Side-chain swaps in a minibinder against a Collinsella DUF4176 protein

The target is a DUF4176 domain-containing protein from Collinsella.

Target sequence: MLCMVTTDDWLPIGSVVYVGGFEDPVMIVGYLGSDAGGGKVWDCFARRYPSGWSPDESDVMFDRDAIEGVLALGYQDEQFAALVDRLDALASELKGAAGPAGEGEAAR

Starting binder, a 75-residue minibinder: SIYNVTEKELDFMIEEVTKLLEEDPNNEDIIKVREMFIAVKEGKPEGGVPLLKKKSKEQKKIIEDLYNRGKRKFQ

The predicted pose of the binder on its target:
Amino acid sequence: MLCMVTTDDWLPIGSVVYVGGFEDPVMIVGYLGSDAGGGKVWDCFARRYPSGWSPDESDVMFDRDAIEGVLALGYQDEQFAALVDRLDALASELKGAAGPAGEGEAAR
Amino acid sequence: SIYNVTEKELDFMIEEVTKLLEEDPNNEDIIKVREMFIAVKEGKPEGGVPLLKKKSKEQKKIIEDLYNRGKRKFQ
């Protein structure tokens, strides 16, 4: 079996990717998080590869379209497939209800 | 979507996209889709998983059409 991905895909946790603006690769560890400012919900958040968690560095947050390369995909099974279905719905809800009232996002 | 294909399906997709390119040799969308399919077939572990970064509407149409045709042909 052979595999290819697009930037529309949700990638599994453990995937190692290059993200625009960063020289080092990062490993995806979660989805739909907010930065310290609390305003924007990002598709993905990640830790720097190869060190992972570090007490003095924050998560790298990015949307999927910032992915510039994929070094490796994380583990995938039916639990992940089920999560992907939910991620599309959750992303729509959290980012925004802005969609139905696109101009109405200003209206909140 | 993550596209999972057999080798036979990928060979078909490469053949068909090559025919499209022959009819329109300077079409950047067809060129890039073909490059992606070939990269998948060549298996570049050091280059990682082939990624189509932000595809145009036309690239998406080409990929999905050929992917679906390959699935139907070998199903």
């Amino acid at each position: 079996m052979l595999c290819m991905v697009t930037t529309d895909d949700w990638l599994p946790i453990g995937s190692v990717v290059y993200v625009g603006g960063f020289e080092d690769p990062v490993m995806i560890v979660g989805y739909l998080g907010s930065d310290a400012g609390g305003g924007k919900v990002w598709d993905c958040f990640a830790r720097r590869y190869p060190s992972g968690w570090s007490p003095d560095e924050s998560d790298v947050m990015f949307d999927r379209d910032a992915i510039e390369g994929v070094l490796a995909l994380g583990y995938q099974d039916e639990q992940f497939a089920a999560l992907v279905d939910r991620l599309d719905a959750l992303a729509s809800e959290l980012k925004g209800a802005a969609g139905p009232a696109g101009e109405g996002e200003a209206a909140r | 979507s993550i596209y999972n294909v057999t080798e036979k399906e990928l060979d078909f997709m490469i053949e068909e996209v090559t025919k499209l390119l022959e009819e329109d040799p300077n079409n950047e969308d067809i060129i890039k889709v073909r490059e992606m399919f070939i990269a998948v077939k060549e298996g570049k572990p050091e280059g990682g998983v082939p990624l189509l970064k932000k595809k145009s509407k036309e690239q998406k149409k080409i990929i999905e059409d050929l992917y679906n045709r390959g699935k139907r042909k070998f199903q």

Every structure and binding outcome below is computed, not measured.

In silico, K53L should not alter affinity for the target. The binder's loop residue K53 rests against target E68, whereas the leucine lies on target M4 and T6 and forms backbone hydrogen bonds with target V5 and T7. Binder V49, meanwhile, loses its backbone bond to target V70. The loop appears to shift, trading old contacts for new ones of similar worth. The starting design remains the incumbent, the best design so far and the base for the next swap.

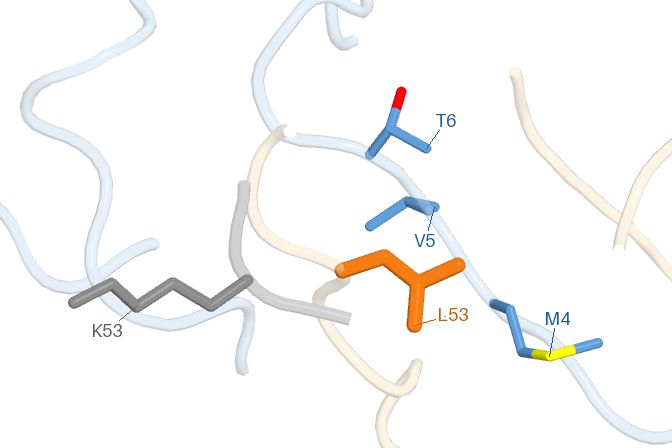
K53L beside target M4, V5 and T6, with the old binder laid onto the new pose, the old side chain gray, the new one orange and target residues blue. The close-ups each come from a single predicted structure, whose polar contacts are dashed; some don't hold up in repeat predictions, and the text doesn't count them.

The K44N variant is predicted to be a stronger binder than the incumbent. Neither lysine nor asparagine at this loop position keeps a steady contact with the target, although binder V49 now reaches target C3. Removing a positive charge or changing the loop's preferred shape might help indirectly, but the contacts do not settle the cause. K44N is carried forward.

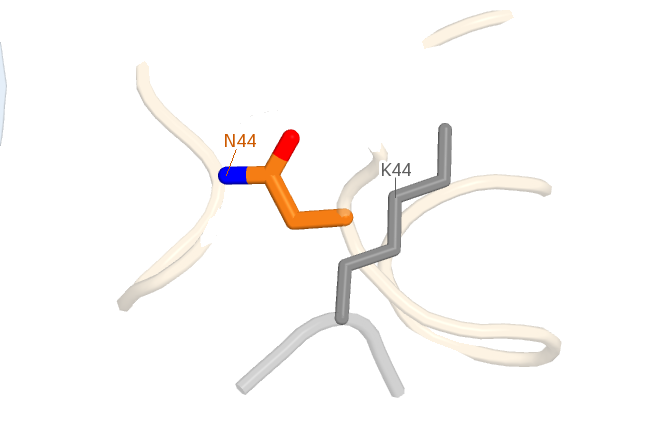
K44N, with the old binder laid onto the new pose and no target residue near enough to draw.

The E7Q variant shows poorer predicted binding. In the binder's first helix, glutamate and glutamine both just graze target L2. Farther away, binder K53 loses its contact with target E68, and binder K55 its hydrogen bond to target T6. The swap removes a charge while preserving shape, and nothing local explains its cost. Glutamate stays.

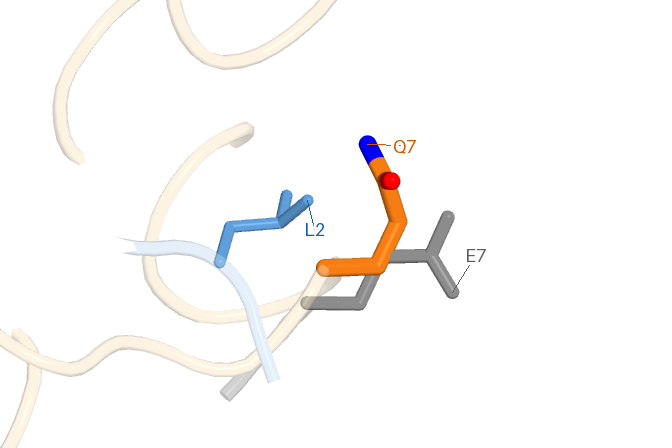
E7Q beside target L2.

With L51K, the binder is expected to bind much less tightly. Binder L51 projects from a loop into a site lined by target V5, T6 and T7 on one hand and I67, E68, G69 and V70 on the other. The lysine variant yields no reliable bound structure, so its contacts cannot be read. Leucine probably serves as a hydrophobic anchor, in a place where a charged group would pay heavily for shedding water. The swap is discarded.

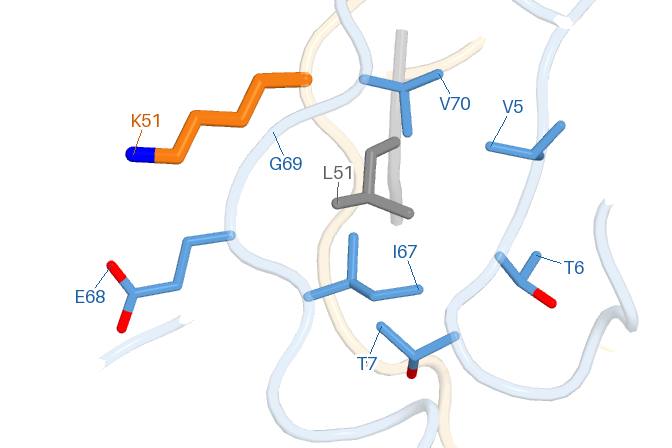
L51K amid target V5 to T7 and I67 to V70, with the variant laid onto the earlier design's pose.

With M13F in place, the binder falls far short of the incumbent in predicted binding. Binder M13, in the first helix, only brushes target M4, yet with phenylalanine the complex can no longer be modelled with confidence. So light a contact hardly accounts for this. The rigid ring may instead disturb the binder's own packing, and methionine is retained.

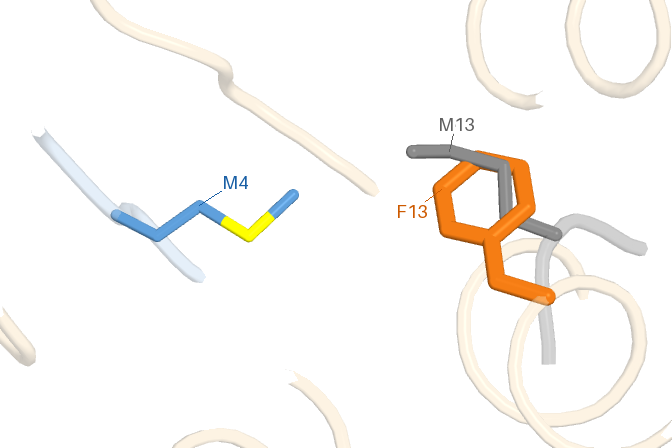
M13F beside target M4.

In silico, V5M should greatly raise affinity for the target. Position 5 lies in the binder's strand, which pairs with the strand near the target's N-terminus. Valine and methionine both make a backbone hydrogen bond to target L2 and lie against its side chain, but in the variant binder L10 also closes onto that leucine. The longer, flexible methionine plausibly completes a hydrophobic cluster around it. The incumbent now carries K44N/V5M.

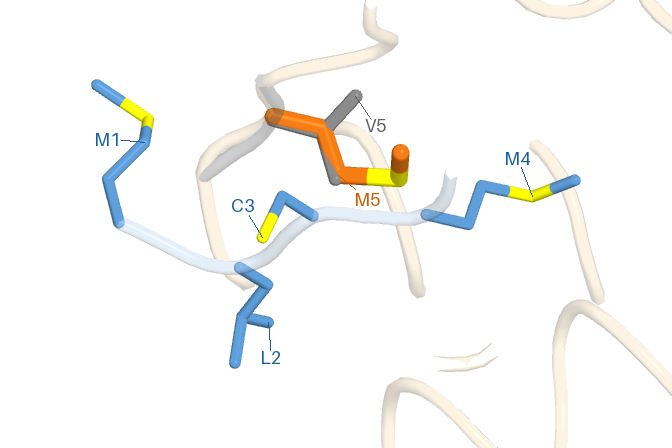
V5M beside target M1, L2, C3 and M4.

The N4Q variant is predicted to be neither stronger nor weaker than the incumbent. Binder N4, in the same strand, touches target M1 and hydrogen-bonds to target Q76. Glutamine keeps that bond and leans on target C3 instead of M1. The position seems to tolerate an extra methylene when the amide is preserved, but with nothing gained, the incumbent stands.

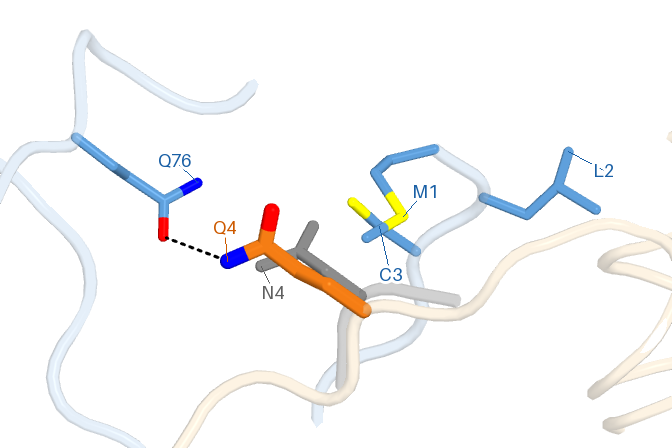
N4Q beside target M1, L2, C3 and Q76.

The K55F variant shows poorer binding in the model. The binder's loop residue K55 lies against target T6 and D8 and forms a salt bridge with the aspartate. Phenylalanine finds no lasting contact. Binder V49 and I63 pick up target M4, but binder M36 leaves it and binder L51 loses target V70. An aromatic ring is probably a poor substitute for a positive charge beside this acidic loop, and lysine is kept.

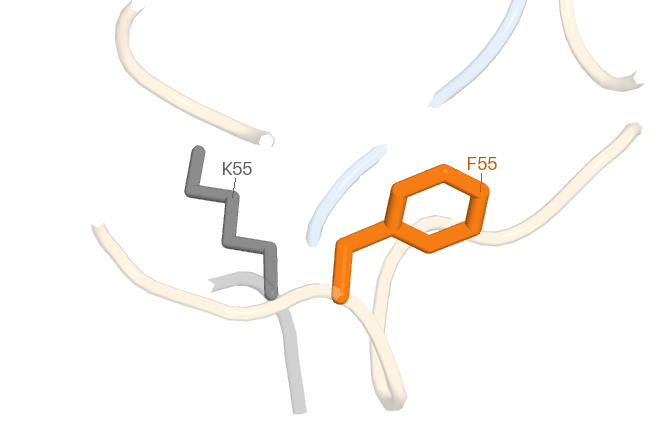
K55F, with the old binder laid onto the new pose and no target residue near enough to draw.

With L51P, the binder is expected to bind far less tightly. The incumbent's leucine sits among target V5, T6 and I67 through V70, and proline, like lysine before it, leaves no dependable bound structure. Proline is uncharged, but it is short and constrains the backbone. Together the two swaps suggest that this site needs a nonpolar side chain with the reach of leucine, which remains in place.

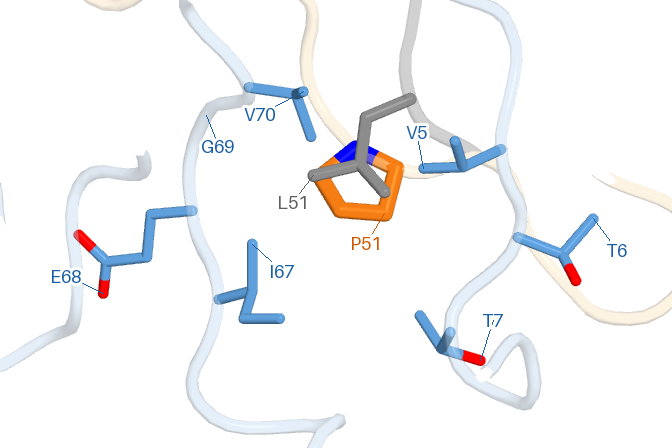
L51P amid target V5 to T7 and I67 to V70.

With V49Q in place, the binder matches the incumbent in predicted binding. The binder's loop residue V49 nestles against target C3, V5, V70 and L73, with a backbone bond to V70. Glutamine preserves most of this and exchanges the packing on C3 for a hydrogen bond to its backbone. Elsewhere, binder K55 gains a salt bridge to target D9, while binder I2 loses target L11 and L73. A polar side chain seems acceptable here if it covers the surface and finds a partner. The incumbent is unchanged.

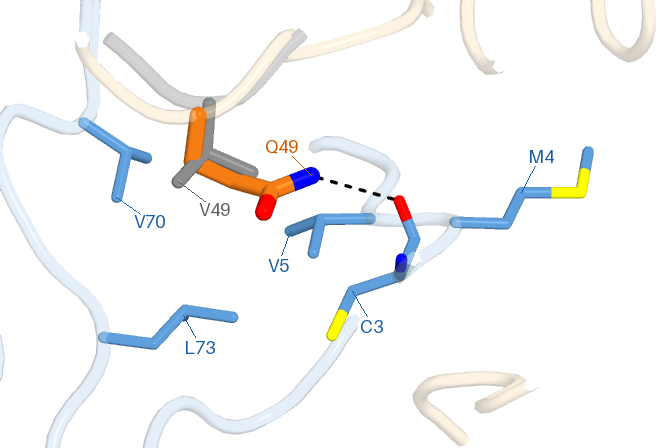
V49Q beside target C3, M4, V5, V70 and L73.

In silico, G48S should sharply lower affinity for the target. The binder's loop glycine only skims target V70 and L71. Serine settles against L71, but binder V40 loses target L2 and C3, and binder N4 loses its bond to target Q76. Glycine can adopt backbone angles that strain other residues, so it may be what lets this loop present its neighbors properly. It is retained.

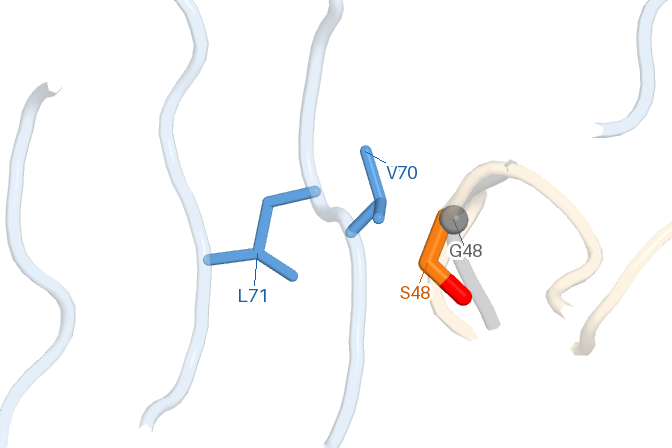
G48S beside target V70 and L71.

The L52Y variant is predicted to be a much weaker binder than the incumbent. Binder L52 holds its loop to target V5 and T7 through backbone hydrogen bonds and touches target T6. Tyrosine keeps the bonds but lies against target M4 instead, while binder K53 loses target T7 and the bond from binder N4 to target Q76 disappears. The larger ring may crowd the region around target M4 and unsettle nearby contacts. Leucine stays.

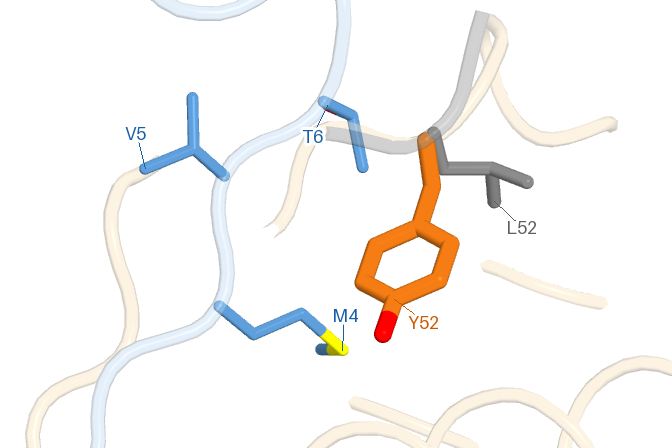
L52Y beside target M4, V5 and T6.

The I2F variant shows poorer computed binding. Binder I2, just ahead of the strand, fits among target V5, L11, L73 and Q76. Phenylalanine touches these and adds target C3, D9 and P12, but binder N4 no longer bonds to target Q76, and binder K53 leaves target T7. Touching more residues need not mean fitting better, and the ring may be too broad for this largely hydrophobic hollow. The swap is dropped.

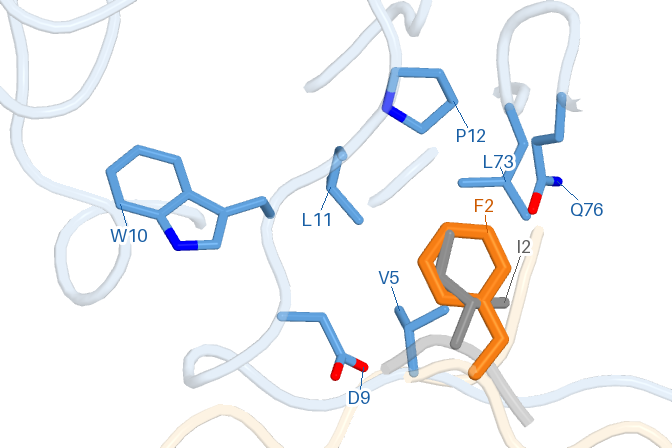
I2F beside target V5, D9 to P12, L73 and Q76.

With M36L, the binder is expected to bind about as tightly as before. Both methionine and leucine reach from the binder's second helix to target M4, and in the variant binder M5 touches that residue too. The contact appears to need only a medium-sized nonpolar group, which either side chain supplies. The incumbent keeps its methionine.

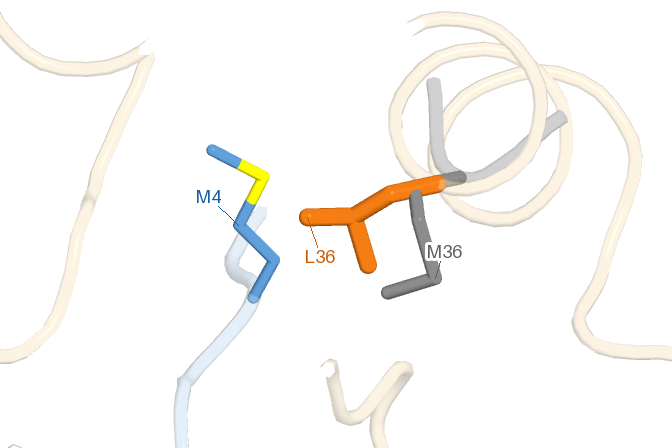
M36L beside target M4.

With N4F in place, the binder underperforms the incumbent in the prediction. Phenylalanine spreads across target M1, C3 and Q76, but it cannot make asparagine's hydrogen bond to Q76. Since glutamine keeps this bond at no predicted cost, the amide probably matters more here than added nonpolar surface. Asparagine is kept.

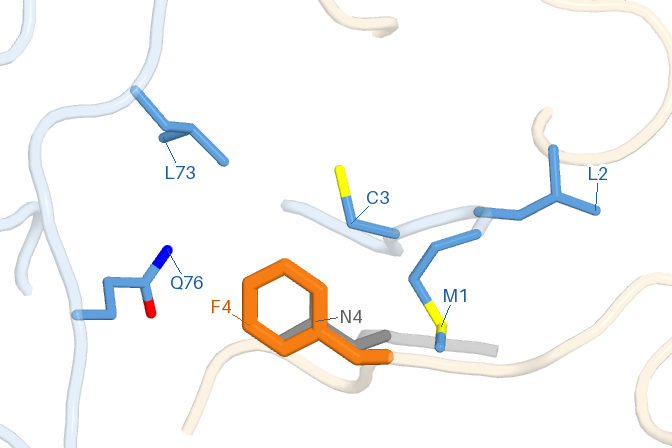
N4F beside target M1, L2, C3, L73 and Q76.

In silico, V49A should lower affinity for the target by a wide margin. Alanine retains valine's backbone bond to target V70 and still touches V70 and L73, but it falls short of target C3 and V5. Binder V40 also loses target L2 and C3, and binder N4 its bond to target Q76. Because glutamine is tolerated, the likely requirement is enough side chain to span both stretches of the target. Valine remains.

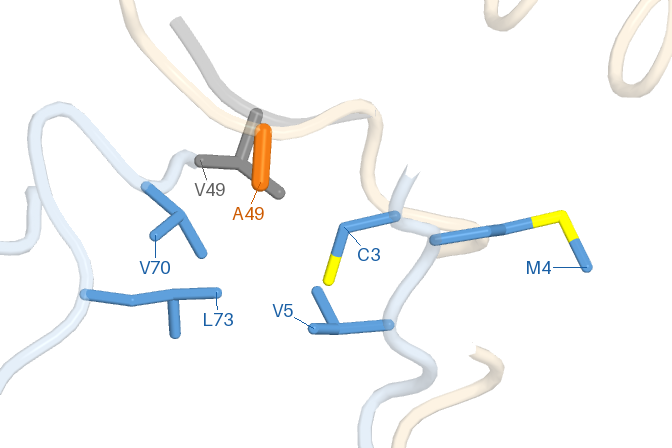
V49A beside target C3, M4, V5, V70 and L73.

The I2W variant is predicted to be a far weaker binder than the incumbent. Tryptophan keeps isoleucine's partners and extends to target D9 and P12, while the bond between binder N4 and target Q76 is lost again. The predicted penalty grows from phenylalanine to tryptophan, which supports the idea that this hollow has a size limit. Isoleucine is retained.

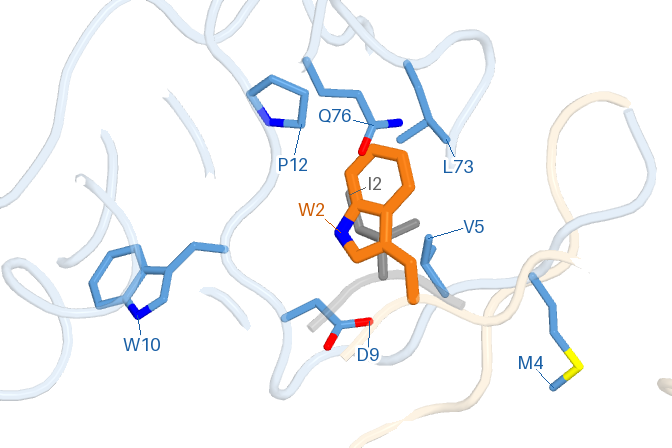
I2W beside target M4, V5, D9, W10, P12, L73 and Q76.

The K53F variant shows much poorer predicted binding. In the incumbent, binder K53 lies along target T7 and E68 and forms a salt bridge with the glutamate. Phenylalanine merely grazes T7, and binder N4, M36 and V40 lose target Q76, M4 and L2, respectively. Lost charge may not be the whole story, since leucine is neutral in its effect on the starting design. That design has no salt bridge here, however, and leucine finds replacement contacts that the ring does not. Lysine stays.

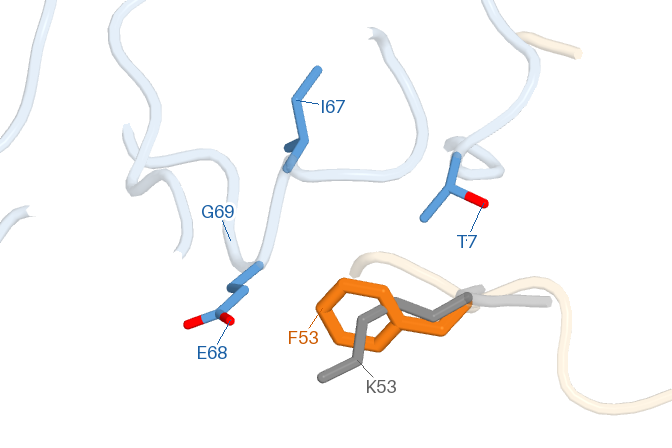
K53F beside target T7, I67, E68 and G69.

With M5Q, the binder is expected to bind much less tightly. Glutamine preserves the strand's backbone bond to target L2 and adds a side-chain bond to that residue's backbone, but gives up methionine's packing against it. Binder K55 also loses its salt bridge to target D8. Glutamine and methionine are similar in length, so nonpolar character, as well as reach, probably underlies the advantage of methionine. The swap is discarded.

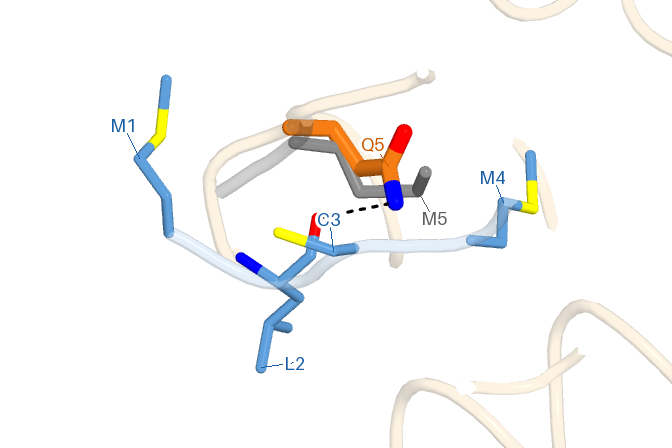
M5Q beside target M1, L2, C3 and M4.

The best design overall carries K44N/V5M and is predicted to bind far better than the starting design, with a confidently modelled interface.

Final binder: SIYNMTEKELDFMIEEVTKLLEEDPNNEDIIKVREMFIAVKEGNPEGGVPLLKKKSKEQKKIIEDLYNRGKRKFQ

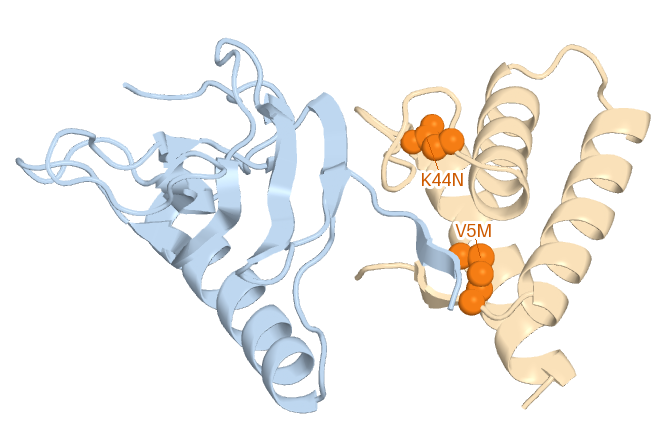
The whole final complex, with the target pale blue, the binder pale orange and the side chains that differ from the start shown as orange spheres.

The predictions favor a binder that grips the target's N-terminal segment through backbone hydrogen bonds and covers its nonpolar side chains. Binder Y3 and M5 pair with target M4 and L2, while the loop from V49 to L52 pairs with target V70, V5 and T7. Target L2 is best served by methionine at binder position 5, supported by L10 and V40. Target M4 is covered by binder Y3, F37, V40 and either methionine or leucine at position 36. The site between target V5 and V70 favors leucine at binder position 51, position 49 needs the reach of valine or glutamine, and the hollow by target L11 and L73 suits isoleucine at position 2.

Around these anchors, the predictions favor an amide at binder position 4 for target Q76, and lysines at 53 and 55 for target E68 and D8. They also prefer glycine at 48 and, for reasons the contacts leave open, glutamate at 7 and asparagine at 44. The changes to avoid are aromatic rings at binder positions 2, 4, 13, 52, 53 and 55, lysine or proline at 51, a side chain as small as alanine at 49, and a polar one such as glutamine at 5.